User: The target is a HicB family protein from Tannerella: MTQIEIILERSKDFWWAYSTNVEGINGGGETEEAARREVLQCIELQKELGNLSAHETYKPVFHYAAVELCAY

The starting binder is an antibody Fv: VH: QITLKESGPTLVKPTQTLTLTCTFSGFSLSDPRILLSWIRQPPGKALEWLALIQGAFFILNNPSLKSRLTVTKDTSKNQVVLTMTNMDPVDTATYYCARGGFYSPPDYWGQGTLVTVSS VL: DIQMTQSPSSLSTSVGDRVTITCRASQGIDNELAWYQQKPGKAPKLLIYEASKLQSGVASRFSGSGSGTDFTFTISSLQPEDVATYFCQQYRSPPLTFGQGTKLEIK

Folding the sequences together gives this model.
Amino acid sequence: MTQIEIILERSKDFWWAYSTNVEGINGGGETEEAARREVLQCIELQKELGNLSAHETYKPVFHYAAVELCAY
Amino acid sequence: QITLKESGPTLVKPTQTLTLTCTFSGFSLSDPRILLSWIRQPPGKALEWLALIQGAFFILNNPSLKSRLTVTKDTSKNQVVLTMTNMDPVDTATYYCARGGFYSPPDYWGQGTLVTVSS
Amino acid sequence: DIQMTQSPSSLSTSVGDRVTITCRASQGIDNELAWYQQKPGKAPKLLIYEASKLQSGVASRFSGSGSGTDFTFTISSLQPEDVATYFCQQYRSPPLTFGQGTKLEIK
């Protein structure tokens, strides 16, 4: 099982999502739930395109952006 | 050194499809916090945002043009491609690509390319 | 969509004068407001972001203020090189939207 690390980051009225360990996994939406859904669809698209193995199980792991960590 | 440059045809006939390429350097869309936008300006009129891309696959289109726009990224070439179908004389404009971020407005712009839609 | 209404649409004034341009958002955008300068045949140049923060390399005679829905752009003392069109732009949420512009001339 391969974990895909994903950051959820809110920019005022919009949510952005992006992976820190797998390139090309990202998404966004007007709600947190929409951004999560877009990322999950992105993972499936990358499998269909052959950029991720169709035979491997991927576990998305979501984290919120830590403003304090970005500021240090 | 961040640069962006738009390329493509300067004259298009009505109903044809426009394809424009933004070639950029000094940054990569592998950085998912960078947003690349397409923006146009009809002669003497306001700027109109067309679309943005985040990374390779997340695209937001202006709802008023949604059915006519496609944005794709060529990961091997530092290029983003705008395709706009069913061109009309009202689509005559200078087309720009520009870079911004989640918290910043477009701060780096290409020089723009004028596209004229005429018989 | 957030509409940006800018006024005046044009302005003719003298070198050394104080210039004020206003921009109104159709709904609250906090401080997510930019001001651009555009000269004929050129791409827009970012002058101000976050409503009041001066972009690097931009002259200190340019300033911005406001939050929420009402914003003001000021040139403290107009110079000949400031002849251009000025736009506000909101970046709070897509679609990104622009004011229609203010054409500034010297009489």

Where do they meet?

Model: Nothing here is measured; every structure and effect is predicted. The Fv covers the target's strands around Phe14, Trp16 and Tyr18, with charged Glu9, Lys12 and Asp13 alongside. Binder residues carry H: (heavy) or L: (light), while target residues have no prefix. Numbering is sequential along each chain.

User: L:Pro95 in CDR-L3 has no stable target contact. Does L:Pro95Arg improve affinity?

Model: Yes, predicted affinity improves greatly. The arginine forms a salt bridge with Glu30, probably the main gain, while Lys12 trades CDR-L1 contacts for backbone hydrogen bonds from H:Ser104 and L:Tyr91. This variant becomes the parent sequence, the basis for subsequent substitutions and comparisons.

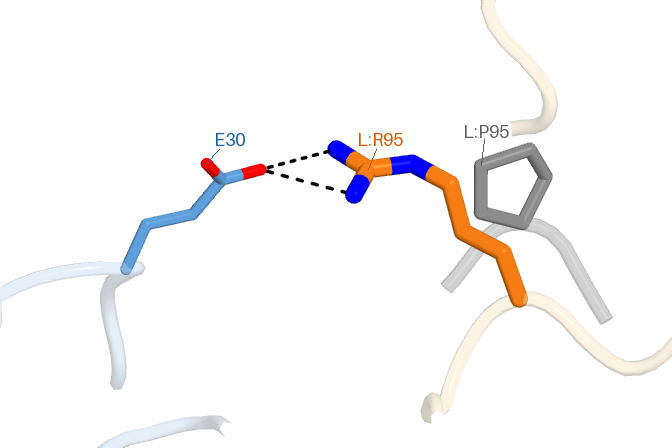
L:Pro95Arg beside Glu30, with the old side chain gray, the new orange and target residues blue. These views use one predicted model apiece and draw its polar contacts as dashes; a bond that most other predictions lack is treated as absent in the text.

User: H:Gln54 in CDR-H2 rests against Trp16 and Asn26. Is H:Gln54Asn an improvement or a regression?

Model: A large predicted regression. No reliable binding pose emerges, so the cause is uncertain, though the shorter amide may not reach those partners.

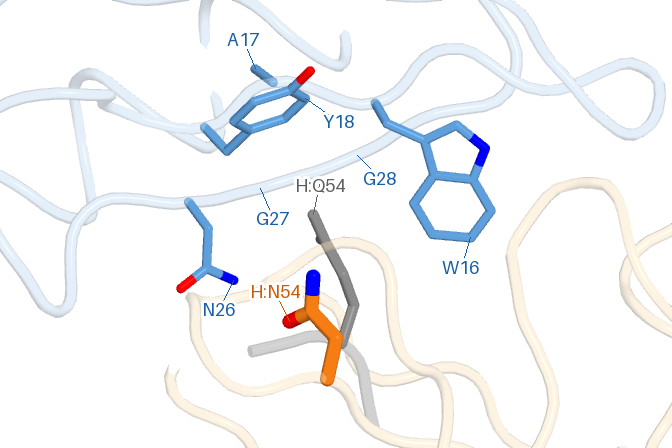
H:Gln54Asn overlaid on the parent's pose, near Trp16 and Asn26.

User: H:Gly55 only grazes Asn26. What does H:Gly55Leu do to affinity?

Model: It sharply reduces predicted affinity. The complex cannot be placed with confidence; the loop may need glycine's small size or backbone freedom.

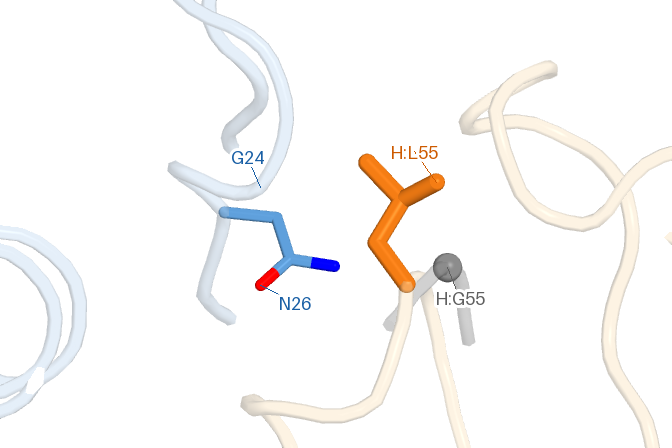
H:Gly55Leu with Gly24 and Asn26.

User: H:Arg33 in CDR-H1 forms a salt bridge with Glu9 and touches Tyr18. Does H:Arg33Tyr bind worse than the parent sequence?

Model: Yes, it is predicted to be worse. Tyrosine hydrogen-bonds to both residues, but that apparently cannot replace the charge pair.

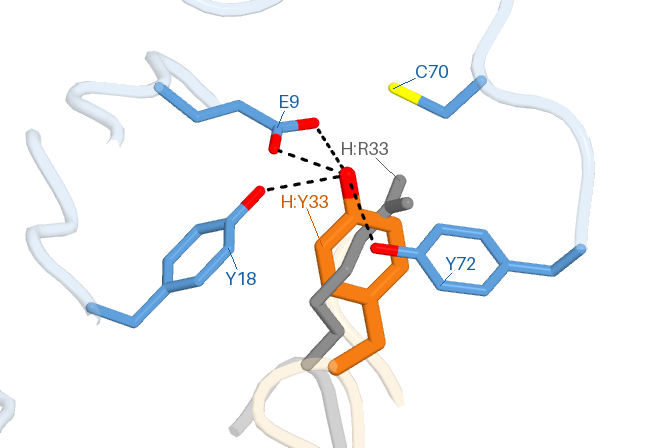
H:Arg33Tyr with Glu9 and Tyr18.

User: H:Pro32 lies against Tyr18. Does H:Pro32Leu improve affinity?

Model: No, computed affinity drops steeply. Leucine keeps Tyr18 and adds Asn26, but H:Arg33, H:Leu35 and H:Gln54 each lose a contact, suggesting a disturbed fit.

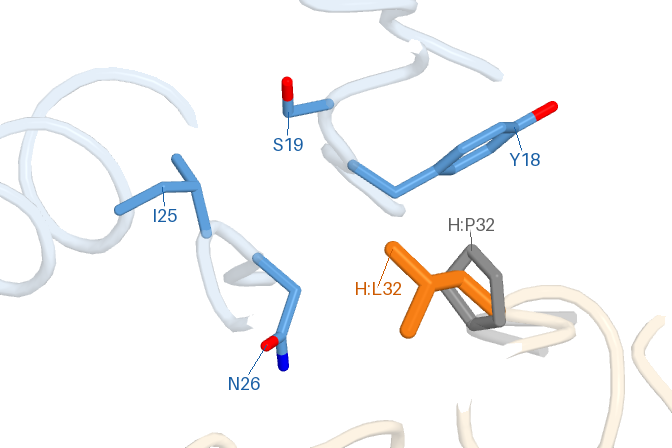
H:Pro32Leu with Tyr18 and Asn26.

User: H:Phe102 in CDR-H3 nestles against Glu9, Trp16 and Tyr18. Is H:Phe102Tyr an improvement or a regression?

Model: A severe regression in predicted binding. There is no dependable pose, but the added hydroxyl may lack room or a polar partner here.

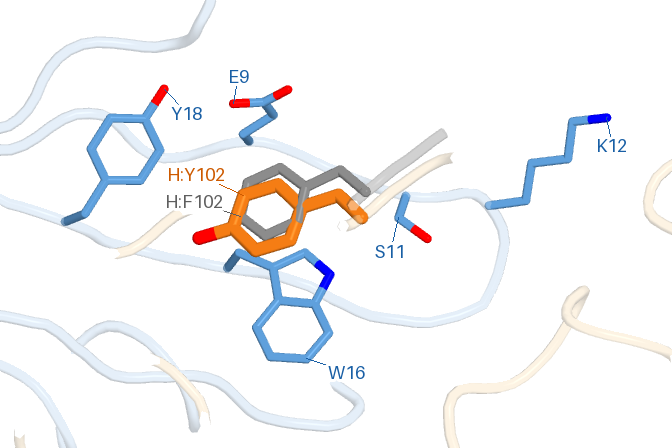
H:Phe102Tyr with Glu9, Trp16 and Tyr18.

User: L:Tyr91 hydrogen-bonds to Lys12 through its backbone. What does L:Tyr91Asp do to affinity?

Model: It raises predicted affinity. Aspartate forms a salt bridge with Lys12, likely helping by giving that lysine a countercharge, and H:Arg33 gains a hydrogen bond to Tyr18. This becomes the parent sequence.

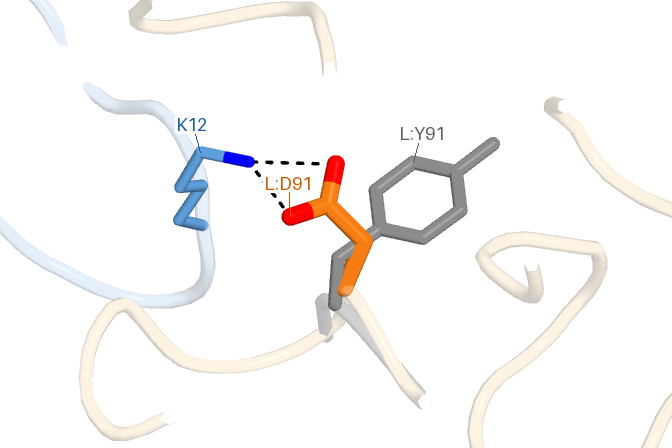
L:Tyr91Asp with Lys12.

User: H:Arg33 now bonds to both Glu9 and Tyr18. Is the H:Arg33Gly variant worse at binding?

Model: Yes, far worse in the prediction. Glycine holds neither partner. Light-chain salt bridges appear with Lys12 and Asp13, but seem unable to compensate.

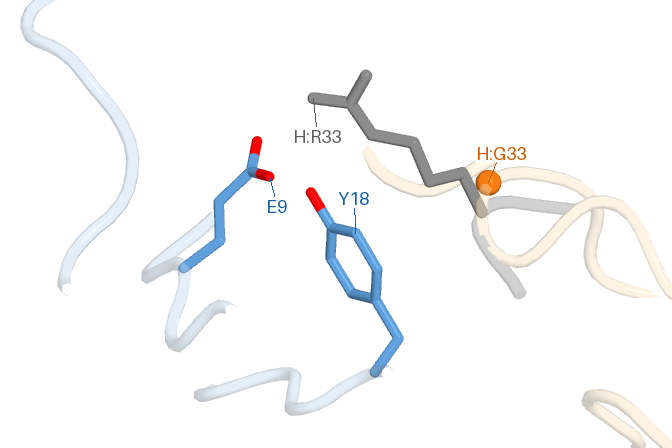
H:Arg33Gly with Glu9 and Tyr18.

User: H:Gly55 skims Asn26, and L:Arg92 skims Lys12 and Asp13. Does H:Gly55Leu with L:Arg92Glu improve affinity?

Model: No, predicted affinity falls sharply, and the pose is uncertain. The leucine was damaging alone and may be enough to explain this, leaving the glutamate's effect unknown.

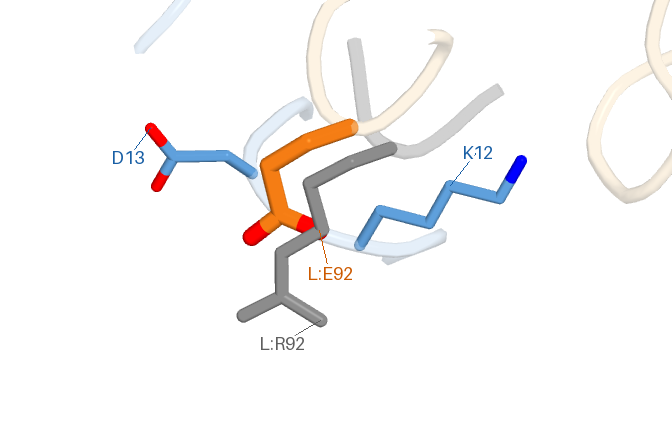
L:Arg92Glu with Lys12 and Asp13.

User: Is H:Phe102Ser, replacing the ring against Glu9, Trp16 and Tyr18, an improvement or a regression?

Model: A large computed regression. Serine retains the backbone hydrogen bond to Ser11 and touches Trp16, but loses Glu9 and Tyr18. It probably leaves the site underfilled.

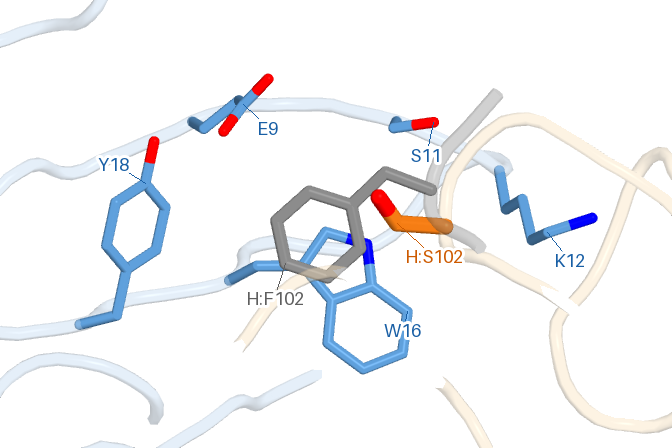
H:Phe102Ser with Glu9, Ser11, Trp16 and Tyr18.

User: H:Phe57 in CDR-H2 contacts Cys42, Leu45, Gln46 and Leu49. What does H:Phe57Val do to affinity?

Model: It leaves predicted affinity about the same. Valine keeps only Cys42, so the ring's wider packing seems to add little. The parent sequence stays.

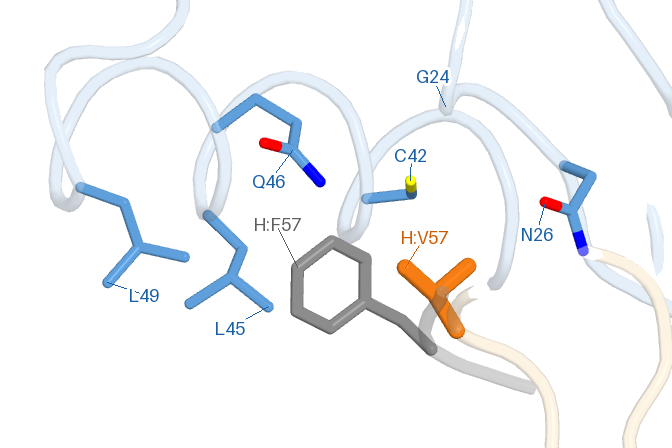
H:Phe57Val with Cys42, Leu45, Gln46 and Leu49.

User: With H:Gly55 near Asn26 and H:Phe57 on that same patch, is H:Gly55Glu plus H:Phe57Trp worse at binding?

Model: Yes, modelled binding is worse. Glutamate hydrogen-bonds to the Gly24 backbone, and tryptophan touches Gly24, Leu45, Gln46 and Leu49. Losing the glycine is a plausible cause, although neither substitution is isolated.

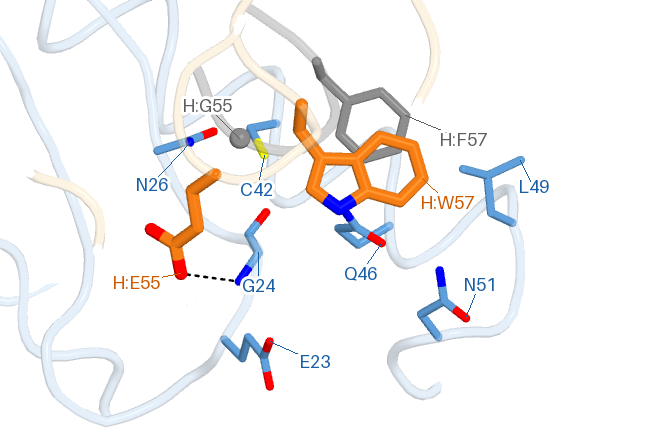
H:Gly55Glu and H:Phe57Trp with Gly24, Asn26, Gln46 and Leu49.

User: H:Pro32 sits on Tyr18, and H:Phe57 on the Leu45 patch. Does H:Pro32Trp with H:Phe57Asn improve affinity?

Model: No, expected affinity is roughly steady. Tryptophan keeps Tyr18 and hydrogen-bonds to the Ser19 backbone, while asparagine exchanges the patch for hydrogen bonds with Gly24 and Asn26. Both may be neutral, or their effects may cancel. Neither is carried forward.

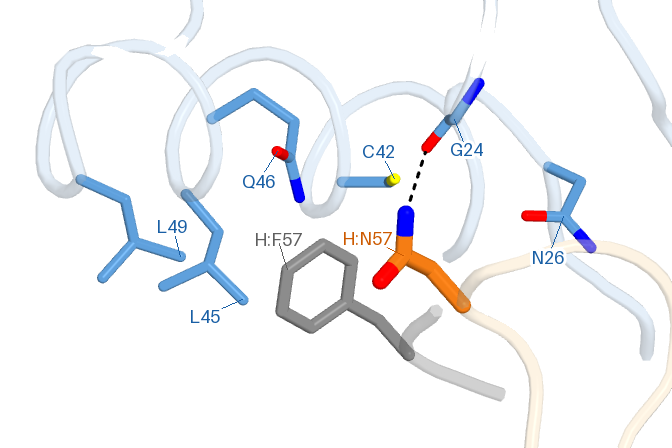
H:Phe57Asn with Gly24, Asn26 and Leu45.

User: H:Pro32 still touches Tyr18. With L:Asp91 in the parent sequence, is H:Pro32Leu an improvement or a regression?

Model: A predicted regression. Leucine again reaches Tyr18 and Asn26, this time with no losses elsewhere, so the contacts do not explain it. Size alone seems unlikely, since the tryptophan-containing variant held level.

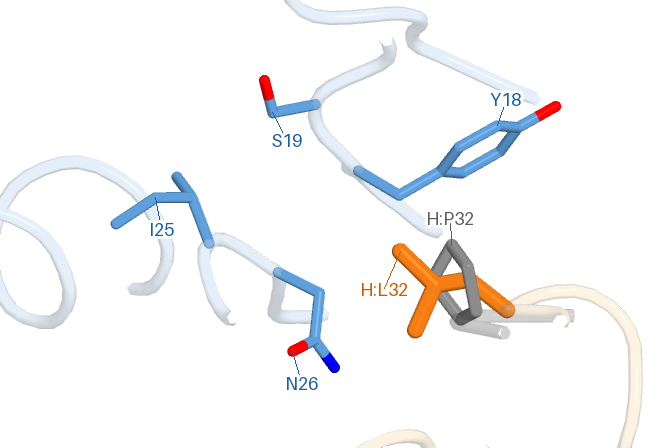
H:Pro32Leu with Tyr18, Ser19 and Asn26.

User: H:Tyr103 in CDR-H3 hydrogen-bonds to Glu9 and leans on Glu9 and Ser11. What does H:Tyr103Phe do to affinity?

Model: It reduces computed affinity. The packing survives, but the bond to Glu9 disappears, as does the one between H:Arg33 and Tyr18. The hydroxyl appears valuable as a donor to the carboxylate.

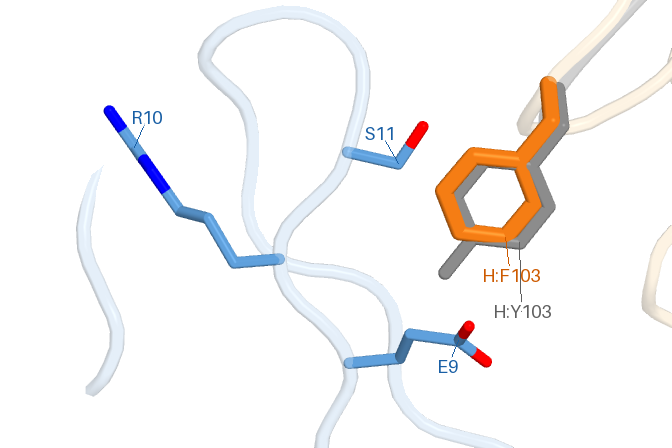
H:Tyr103Phe with Glu9 and Ser11.

User: H:Gly101 brushes Lys12, and H:Phe102 meets Glu9, Trp16 and Tyr18. Is H:Gly101Glu with H:Phe102Val worse at binding?

Model: Yes, it is predicted to be much worse. Glutamate forms no salt bridge with Lys12, and valine loses Glu9 and Tyr18. The resemblance to the serine variant points to the missing ring, though either substitution could contribute.

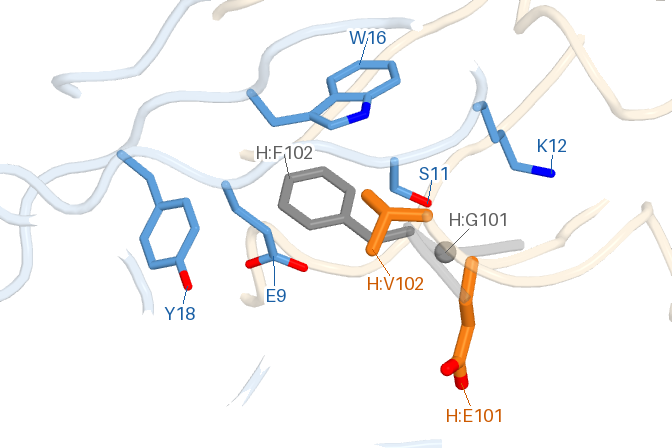
H:Gly101Glu and H:Phe102Val with Glu9, Lys12, Trp16 and Tyr18.

User: H:Phe57 covers the Leu45 patch, while H:Phe58 lies across Phe14, Trp16, Gly27, Gly28 and Glu38. Does H:Phe57Gly with H:Phe58Tyr improve affinity?

Model: Yes, predicted affinity improves. Tyrosine keeps the ring's contacts, adds Asn26, and hydrogen-bonds to the Gly28 backbone and to Glu38 on a helix. Glycine gives up the patch, and H:Ala56 settles against Tyr18. The new hydrogen bonds may drive the gain, but so might a freer loop. Both substitutions enter the parent sequence.

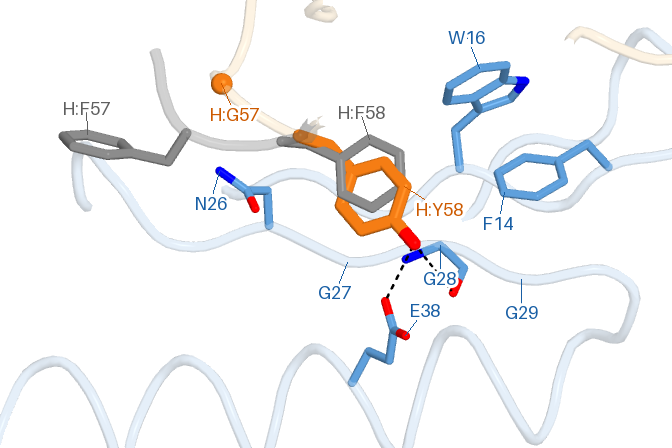
H:Phe57Gly and H:Phe58Tyr near Trp16, Gly28 and Glu38, with the old binder overlaid on the new pose.

User: H:Arg33 pairs with Glu9, and H:Ala56 touches Tyr18 with its backbone bonded to Asn26. Is H:Arg33His plus H:Ala56Tyr an improvement or a regression?

Model: Neither; predicted binding is about on par. Histidine hydrogen-bonds to Glu9, and tyrosine preserves alanine's contacts. Histidine may suffice, or tyrosine may offset the lost salt bridge. The parent sequence stays.

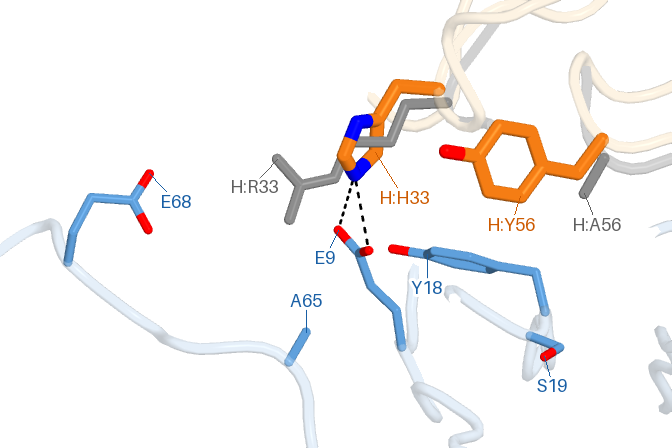
H:Arg33His and H:Ala56Tyr with Glu9 and Tyr18.

User: Which design is best overall?

Model: The variant combining L:Pro95Arg, L:Tyr91Asp, H:Phe57Gly and H:Phe58Tyr is predicted to bind far better than the start, with a confidently modelled interface.

Its sequence is: VH: QITLKESGPTLVKPTQTLTLTCTFSGFSLSDPRILLSWIRQPPGKALEWLALIQGAGYILNNPSLKSRLTVTKDTSKNQVVLTMTNMDPVDTATYYCARGGFYSPPDYWGQGTLVTVSS VL: DIQMTQSPSSLSTSVGDRVTITCRASQGIDNELAWYQQKPGKAPKLLIYEASKLQSGVASRFSGSGSGTDFTFTISSLQPEDVATYFCQQDRSPRLTFGQGTKLEIK

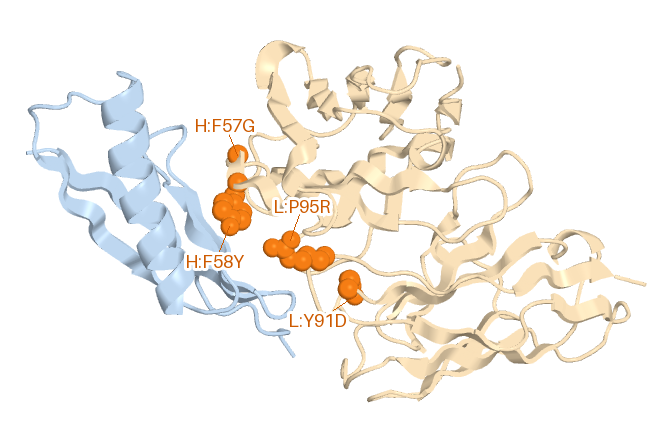
The final complex, with the target pale blue, the binder pale orange and side chains differing from the start as orange spheres.

User: What does this target want from a binder?

Model: The predictions favor aromatic packing on the target's strands, with matched charges around it. That means phenylalanine at H:102 against Trp16 and Tyr18, and tyrosine at H:58 reaching Gly28 and Glu38, a choice assessed only alongside glycine at H:57. In CDR-L3, they favor arginine at L:95 for Glu30 and aspartate at L:91 for Lys12. Glu9 is well served by the H:Tyr103 hydroxyl and H:Arg33, with histidine at H:33 keeping pace in one paired variant.

They argue against replacing H:Phe102, even with tyrosine, shortening H:Gln54, adding a large side chain at H:Gly55, or placing leucine at H:32 or tyrosine or glycine at H:33. H:57 tolerates smaller residues despite phenylalanine's broad packing there, so extensive contact alone does not show that a residue matters.